# Editing a minibinder against an AbiEii/AbiGii family nucleotidyl transferase

A phenylalanine on a helix, with a proline-containing loop just before it, was the landmark of this site. The target was an Amycolatopsis nucleotidyl transferase of the AbiEii/AbiGii toxin family, possibly a single domain of it. All structures and binding effects described here came from computation, and none from measurement.

Target sequence: MYPLEDVVSDKICALYTGYGAGGVGTSTRYKDLVDLILIAVKSTLPGEFTHRIVHLEAERRRTTGTPVRFPDRFAAPGEDWTGGYAGAARGVGALPSDLRTLDGAFALADAFITPLVQPAPPPGLWYPSERTWR

The starting 77-residue minibinder: QTFEELYFQFYELYREIRRSGGPSPEDVEILERYFSELMREYEEEERSRGPPYDIDVMSFLLSRAFELLEELRRLAQ

This is the structural model for those sequences.
């Protein structure tokens, strides 16, 4: 067993590692978002604690020279992500079919990730069946 | 000290034990003491407050802490 909050923090930080001008990451690790969506549909998470772990990991990376910049809201890390996400999601049997495109997954990603990257933590728990923090 | 801070300390200790190559019996004993404090704080909170506080979050975290402790107990055998 491994702490799921570590997995979530690693993947969110990787999505938003900024490279070059503008700070939008050039990450091509499309699977990281697929993995976050899988976690969001299957797993309960504590809001304040997960938020704390995400922000501590971001700060650790910044202190060691990795530029992690969170957006105000969930956003695709780069322009290639419509195709990249769909490619990584193809054939993932555990992933509901409507979540195999970026457009299809966008609302869930926003509901799950946006509160974790904002300064204030989400309340309560993430309820995967309801797709909300409460 | 709040339940949330105790859980964070438990979590960080668990991570350090796993990172260092696995649990010794002494590692398990230390983590057991933290878990006992979590239990005590949970019981006090459950007894002293009405519904609007996050008892569901504390219950979830306590259950998670128990699972992590049981994993380490098995690994230390």
């Amino acid at each position: 067993m491994y702490p799921l909050e570590d997995v979530v923090s690693d993947k969110i930080c990787a999505l938003y590692t900024g490279y070059g001008a503008g700070g939008v990451g050039t990450s091509t690790r499309y699977k990281d978002l697929v993995d976050l969506i899988l976690i969001a549909v299957k797993s309960t998470l504590p809001g304040e604690f997960t938020h704390r772990i995400v922000h501590l990991e971001a700060e650790r990376r910044r202190t060691t020279g990795t530029p992690v910049r969170f957006p105000d809201r969930f956003a695709a890390p780069g322009e290639d992500w419509t195709g990249g996400y769909a490619g990584a999601a193809r054939g993932v049997g555990a992933l509901p079919s409507d979540l195999r495109t970026l457009d299809g997954a966008f609302a869930l990603a926003d509901a799950f990730i946006t509160p974790l990257v904002q300064p204030a933590p989400p309340p309560g728990l993430w309820y995967p069946s309801e797709r909300t923090w409460r | 000290q709040t339940f949330e801070e105790l859980y964070f300390q438990f979590y960080e200790l668990y991570r350090e034990i796993r990172r260092s190559g696995g649990p010794s019996p002494e590692d398990v004993e230390i983590l057991e003491r933290y878990f006992s404090e979590l239990m005590r704080e949970y019981e006090e909170e459950e007894r002293s407050r009405g519904p609007p506080y996050d008892i569901d979050v504390m219950s979830f975290l306590l259950s998670r802490a128990f699972e992590l402790l049981e994993e380490l107990r098995r690994l230390a055998q």

The binder faced the target with helices 1 and 3. Each step edited the best design so far, called the parent sequence, and was compared with it.

## Step 1: Y14H

Once Y14H was in the sequence, predicted affinity was lower. Tyr14, on binder helix 1, had hydrogen-bonded to the backbone of target Met1 and rested against target Pro3. Histidine kept no stable contact, probably because it was too short to reach. The edit was dropped.

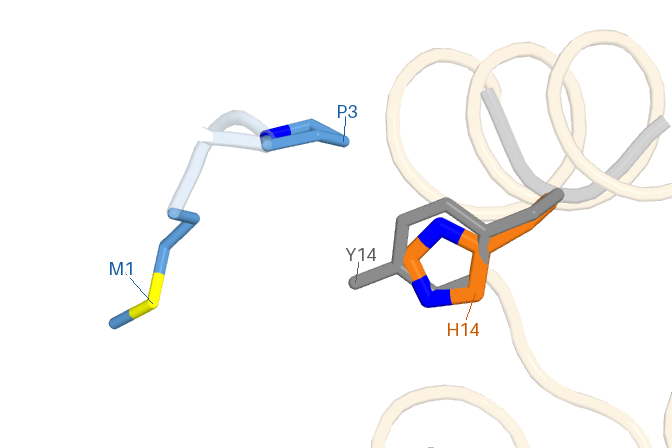
Y14H beside target Met1 and Pro3, with the old side chain gray, the new one orange and target residues blue. Dashes in these pictures mark polar contacts in a single prediction; the text follows the consensus of the predictions, so the two can differ.

## Step 2: F8I, L61P, E67D

What F8I, L61P and E67D did, basically, was reduce predicted binding sharply, leaving no reliable pose. Binder Phe8 had lain against target Phe49, Arg52, Ile53 and Leu56, and binder Leu61 against target Pro46; binder Glu67 had no lasting contact. Proline lacks the backbone NH that a helix needs, making L61P a suspect, though an unproven one. None was kept.

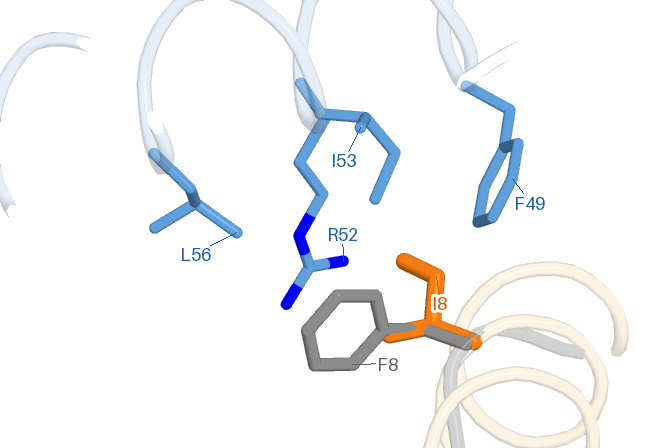
F8I, overlaid on the earlier pose, with target Phe49, Arg52, Ile53 and Leu56.

## Step 3: Y7W

The Y7W variant was flagged as probably far looser than the parent sequence. Both rings at this helix 1 position leaned on target Phe49, and the variant even added contacts, from binder Phe60 to target Leu45 and from binder Leu68 to target Pro3. The contacts did not explain the loss. Tyrosine stayed.

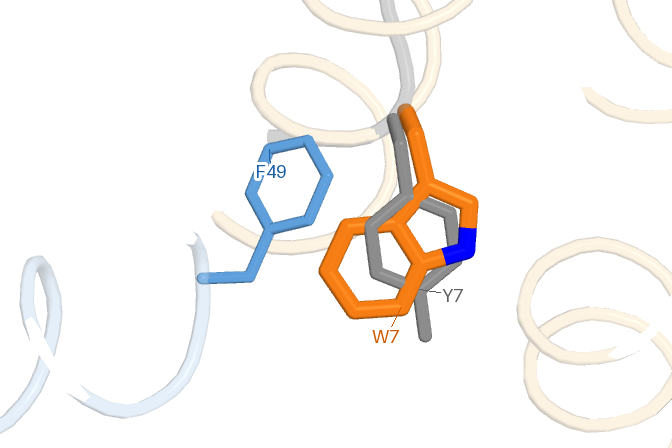
Y7W next to target Phe49.

## Step 4: Y11R, R18D, L61F

With Y11R, R18D and L61F adopted, the binder was predicted to hold the target much more loosely, and no convincing complex emerged. Binder Tyr11 had nestled among target Pro3, Asp6, Phe49 and Ile53, hydrogen-bonding to Asp6. A flexible, charged arginine may have suited that largely nonpolar spot poorly. However, binder Arg18, which grazed target Met1, and binder Leu61 changed too. All were discarded.

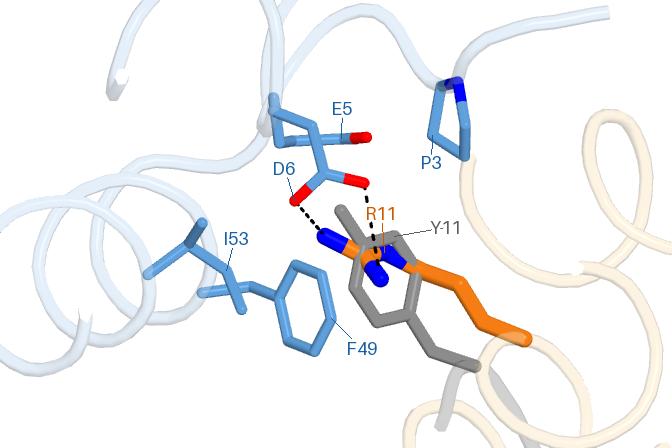
Y11R among target Pro3, Glu5, Asp6, Phe49 and Ile53.

## Step 5: F8Q, L68V, E71L

What happened to computed binding with F8Q, L68V and E71L was that it fell steeply, with no trustworthy pose. Binder Leu68 and Glu71, on helix 3, had only brushed target Met1. Placing a polar glutamine against the greasy patch around target Phe49 and Leu56 was a plausible cause, but was not tested alone. The parent sequence stood.

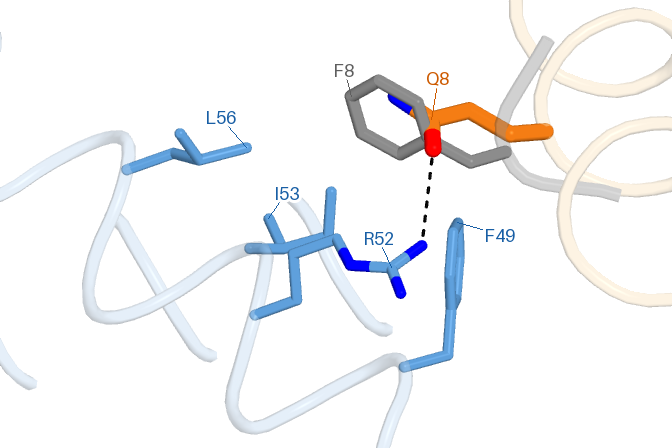
F8Q facing target Phe49, Arg52, Ile53 and Leu56.

## Step 6: E5P, R18V, L61I

In the modelled complex, E5P, R18V and L61I together were an affinity-reducing change. Proline removed the salt bridge from binder Glu5 to target Arg52 and may have disturbed helix 1. Binder Val18 still skimmed target Met1, and binder Ile61 still met target Pro46. New contacts, from binder Glu4 to target Phe49 and binder Arg64 to the target Thr44 backbone, apparently did not compensate. The edits were set aside.

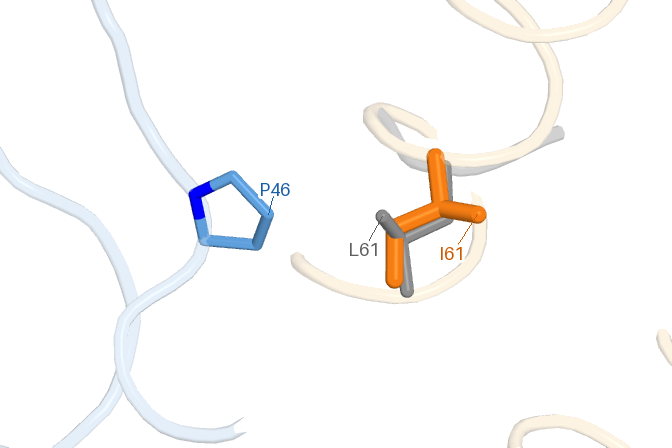
L61I beside target Pro46.

## Step 7: D56M, V57I, R64Y

Once D56M, V57I and R64Y were in helix 3, expected affinity was far lower, and the binder docked differently. Binder positions 56 and 57 left the target's Gly124–Leu125 loop, with Met56 reaching target Val7 and Ile57 reaching target Ser43. Binder Tyr64 gave up arginine's salt bridge to target Glu5, instead lying on target Pro46 and Phe49 and hydrogen-bonding to Glu48. These contacts belonged to another pose and said little about fit in the original. Nothing was retained.

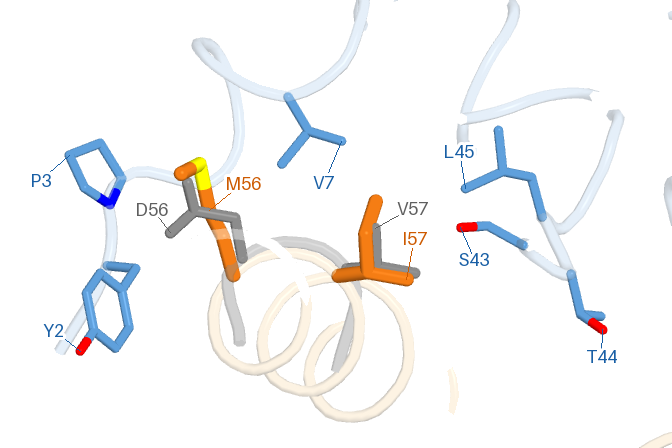
V57I and D56M, with the old binder overlaid on the variant's pose, near target Val7, Ser43, Thr44 and Leu45.

## Step 8: E5K, Y11V, F60I

The net effect of E5K, Y11V and F60I was to cut predicted binding heavily. Binder Lys5 could not pair with the like-charged target Arg52, and binder Val11 scarcely reached target Asp6. Binder Phe60 had covered target Thr44, Pro46 and Leu125, whereas Ile60, in an altered pose, met target Asp35, Leu38 and Ile39. Removing both aromatic rings may have unseated the binder. The variant was rejected.

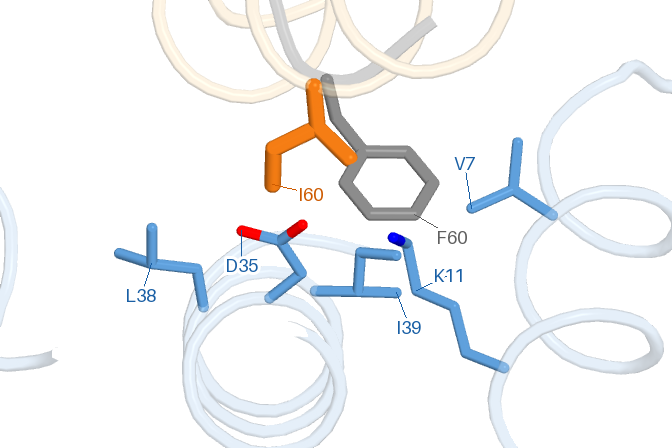
F60I, with the old binder overlaid on the variant's pose, near target Asp35, Leu38 and Ile39.

## Step 9: E12D, V57A, E71V

The variant with E12D, V57A and E71V was flagged as probably much looser than the parent sequence. Binder Asp12 lost glutamate's faint touch on target Ile53. Binder Ala57 kept target Leu125 but lost Gly124, and binder Val71 grazed target Met1 as before. Such small contact changes hardly accounted for so large a drop. None carried forward.

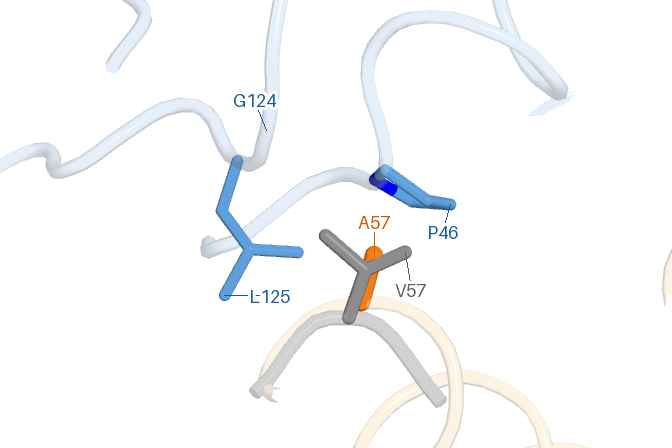
V57A near target Pro46, Gly124 and Leu125.

## Step 10: Y11H, R15K, R64E

On adopting Y11H, R15K and R64E, the binder was expected to bind far more loosely, and it found no dependable pose. Binder Tyr11 and Arg15 had both engaged target Asp6, the arginine through a salt bridge. R64E put a negative charge where binder Arg64 had paired with target Glu5, which could have turned attraction into repulsion. Blame could not be divided, and the set was dropped.

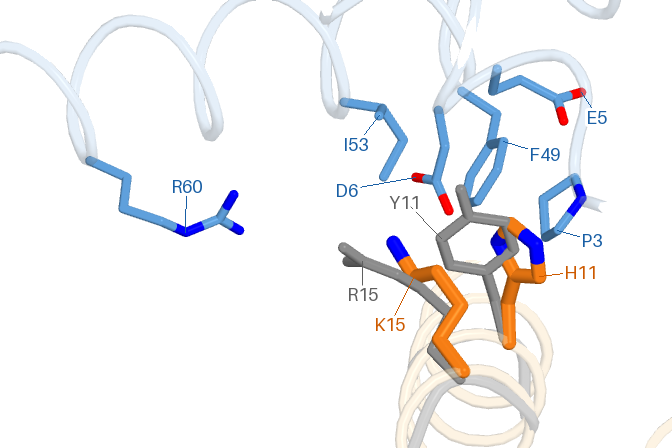
Y11H and R15K, overlaid on the earlier pose, around target Pro3, Asp6, Phe49 and Ile53.

## Step 11: F8L, F60Y, R64K

With F8L, F60Y and R64K, modelled binding went down a long way. Binder Leu8 kept target Phe49 and Arg52 but missed Ile53 and Leu56. Binder Tyr60 preserved phenylalanine's packing and added a hydrogen bond to the target Thr44 backbone. Binder Lys64, although still positive, lost the bridge to target Glu5, and binder Tyr14 lost its bond to target Met1. The losses seemingly outweighed the gain, and the parent sequence remained.

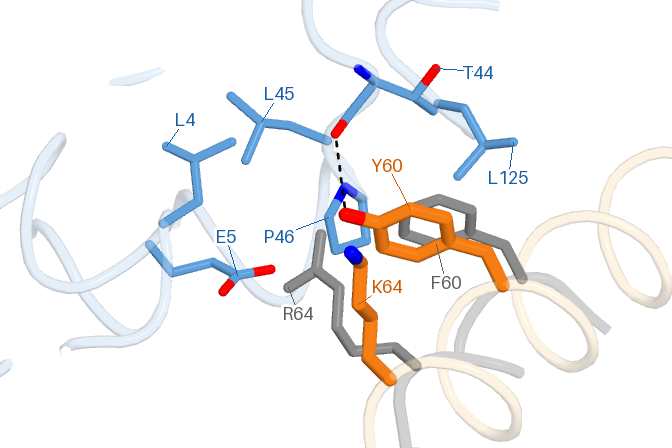
F60Y and R64K near target Glu5, Thr44, Pro46 and Leu125.

## Step 12: Y11H

For the computed complex, Y11H was an affinity-enhancing change. Binder His11 kept tyrosine's hydrogen bond to target Asp6 and its packing on target Pro3, Phe49 and Ile53, giving up only the packing on Asp6. The smaller ring may have delivered the same bond with less crowding. This suggested that the loss in step 10 came from the accompanying edits. Y11H entered the parent sequence.

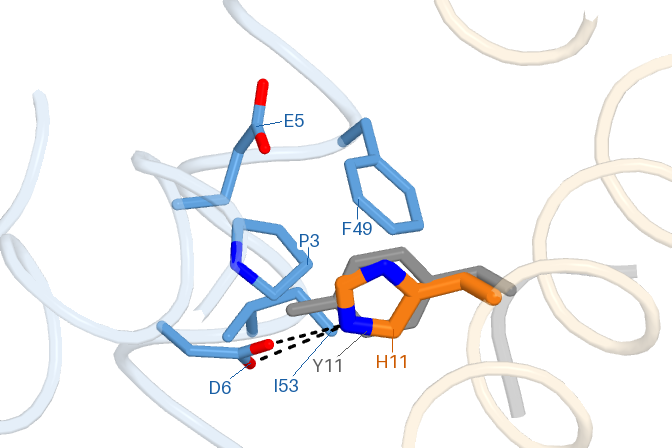
Y11H among target Pro3, Glu5, Asp6, Phe49 and Ile53.

## Step 13: F60S

Once F60S was in the sequence, predicted affinity was much lower. Binder Phe60, on helix 3, had spanned two target loops, touching Thr44 and Pro46 in one and Leu125 in the other. Serine reached only Leu125. Because this edit came alone, it argued that the position needed a broad nonpolar face. Phenylalanine stayed.

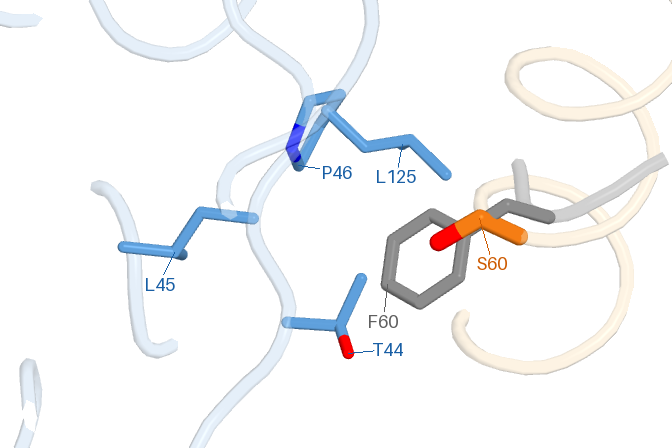
F60S facing target Thr44, Leu45, Pro46 and Leu125.

## Step 14: E4Q, Y53Q, L68Y

What E4Q, Y53Q and L68Y did, basically, was boost predicted binding. Binder Gln4 removed a negative charge that had sat near target Glu48. On helix 3, two positions without stable contacts acquired them: binder Gln53 settled against target Gly124 and Arg134, and binder Tyr68 against target Met1 and Pro3. Less repulsion and wider coverage could each have helped. All three joined the parent sequence.

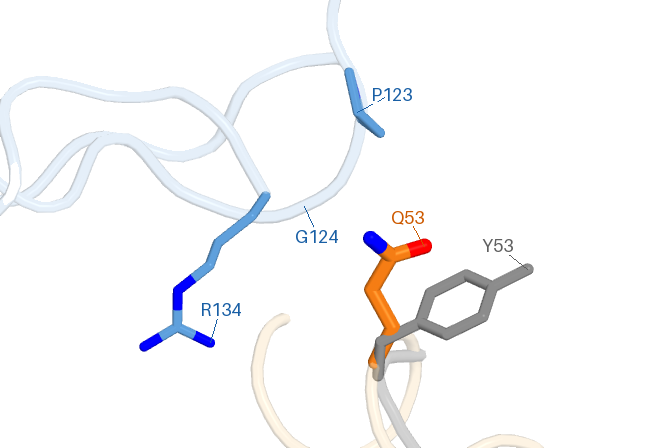
Y53Q beside target Pro123, Gly124 and Arg134.

## Step 15: E5S, R15H, Q53K

The combination of E5S, R15H and Q53K was flagged as probably far looser than the parent sequence. Binder Ser5 lost the salt bridge to target Arg52, and binder His15 offered target Asp6 a hydrogen bond in place of a salt bridge. Binder Lys53 kept glutamine's contacts but brought positive charge beside target Arg134. The pose slid, and binder His11 came off target Pro3. Poorer charge pairing was a reasonable reading, and the edits were abandoned.

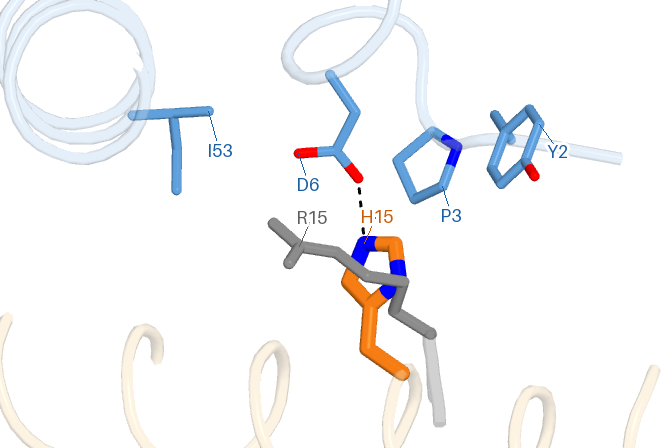
R15H near target Tyr2, Pro3, Asp6 and Ile53.

## Step 16: R15K

Once R15K was adopted, the binder was predicted to bind much more loosely, with no credible pose. Binder Arg15 had lain against target Asp6 and formed a salt bridge with it. Lysine preserved the charge, so arginine's reach and its flat, hydrogen-bonding guanidinium group probably mattered. This edit may also have contributed in step 10. Arginine was kept.

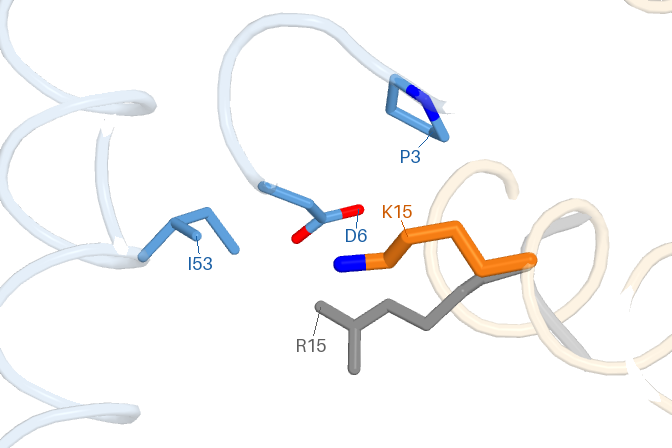
R15K, overlaid on the earlier pose, with target Pro3, Asp6 and Ile53.

## Step 17: V57L, F60Y, R64I

Under V57L, F60Y and R64I, expected binding dropped severely, and the complex could not be modelled with confidence. Binder Leu57 added bulk where valine had met target Gly124 and Leu125, binder Tyr60 added a hydroxyl to the ring over target Pro46, and binder Ile64 could form no salt bridge with target Glu5. Any of these might have been responsible, and none was kept.

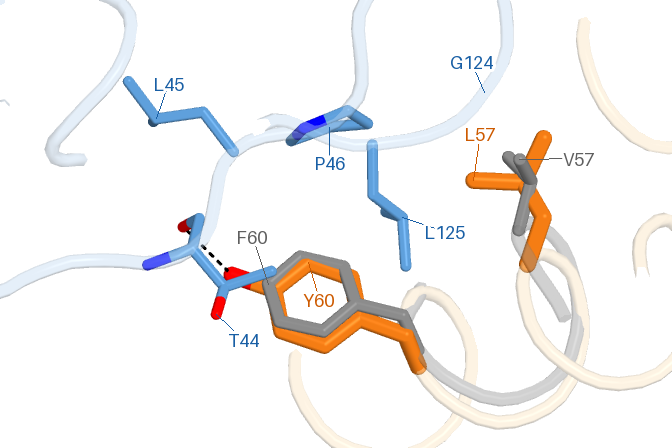
F60Y and V57L near target Thr44, Pro46, Gly124 and Leu125.

## Step 18: F8L, V57A, L61Q

In the predicted complex, F8L, V57A and L61Q were jointly an affinity-enhancing change. Binder Leu8 held target Phe49 and Leu56 but released Arg52 and Ile53. Binder Ala57 still touched target Gly124 and Leu125, and binder Gln61 still touched target Pro46. Binder Glu5 lost its bridge to target Arg52, and binder Gln53 left target Arg134, so the contacts did not explain the gain. F8L and V57A had each appeared in a losing set, showing why a group's outcome cannot be pinned on one member. All three entered the parent sequence.

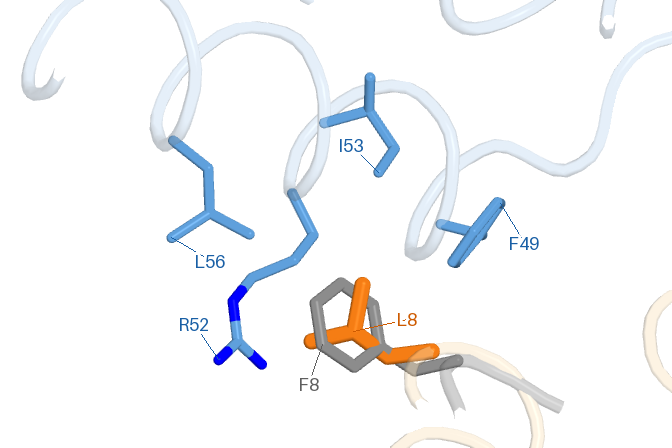
F8L against target Phe49, Arg52, Ile53 and Leu56.

## Step 19: Y7W, E67H, E71D

Once Y7W, E67H and E71D were in the sequence, computed affinity was far lower. Binder Trp7 again lay on target Phe49, and position 67 remained out of steady contact. Binder Glu71 had by now formed a hydrogen bond to the target Met1 backbone, which the shorter aspartate lost. Tryptophan had already fared badly alone, so either it or the lost bond could have contributed. The edits were not kept.

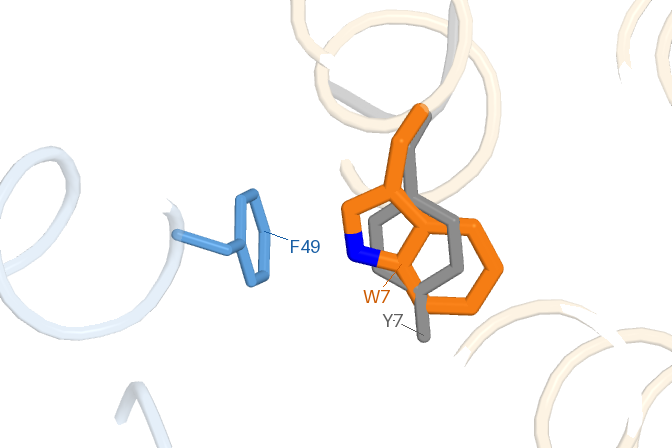
Y7W beside target Phe49.

## What the predictions favored

The best design was the one from step 18, carrying E4Q, F8L, Y11H, Y53Q, V57A, L61Q and L68Y. It was predicted to bind far better than the start, with a confidently modelled interface.

Final sequence: QTFQELYLQFHELYREIRRSGGPSPEDVEILERYFSELMREYEEEERSRGPPQDIDAMSFQLSRAFEYLEELRRLAQ

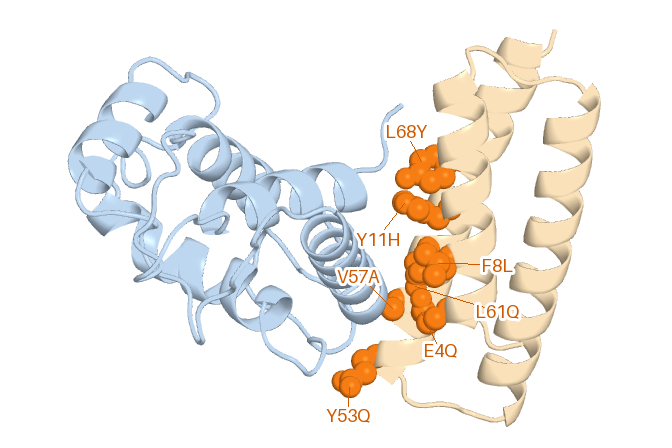
The whole final complex, with the target pale blue, the binder pale orange and side chains that differ from the start as orange spheres.

The clearest preferences came from single edits. On binder helix 1, the predictions favored Tyr7 against target Phe49, a compact His11 bonding to target Asp6, Tyr14 reaching the target Met1 backbone, and Arg15 pairing with target Asp6. On helix 3, they favored the large ring of Phe60 across target Thr44, Pro46 and Leu125.

Grouped edits gave softer support for neutral Gln4 beside target Glu48, nonpolar Leu8 on target Phe49 and Leu56, small Ala57 at the target's Gly124–Leu125 loop, Gln61 on target Pro46, and Tyr68 on target Pro3. Binder Glu71 added a bond to the target Met1 backbone. Every variant that replaced binder Arg64, the partner of target Glu5, lost heavily, although none replaced it alone. The salt bridge to target Arg52 appeared dispensable.

The predictions argued against tryptophan at binder position 7, histidine at 14, lysine at 15 and serine at 60, and more tentatively against helix prolines and like charges facing each other across the interface.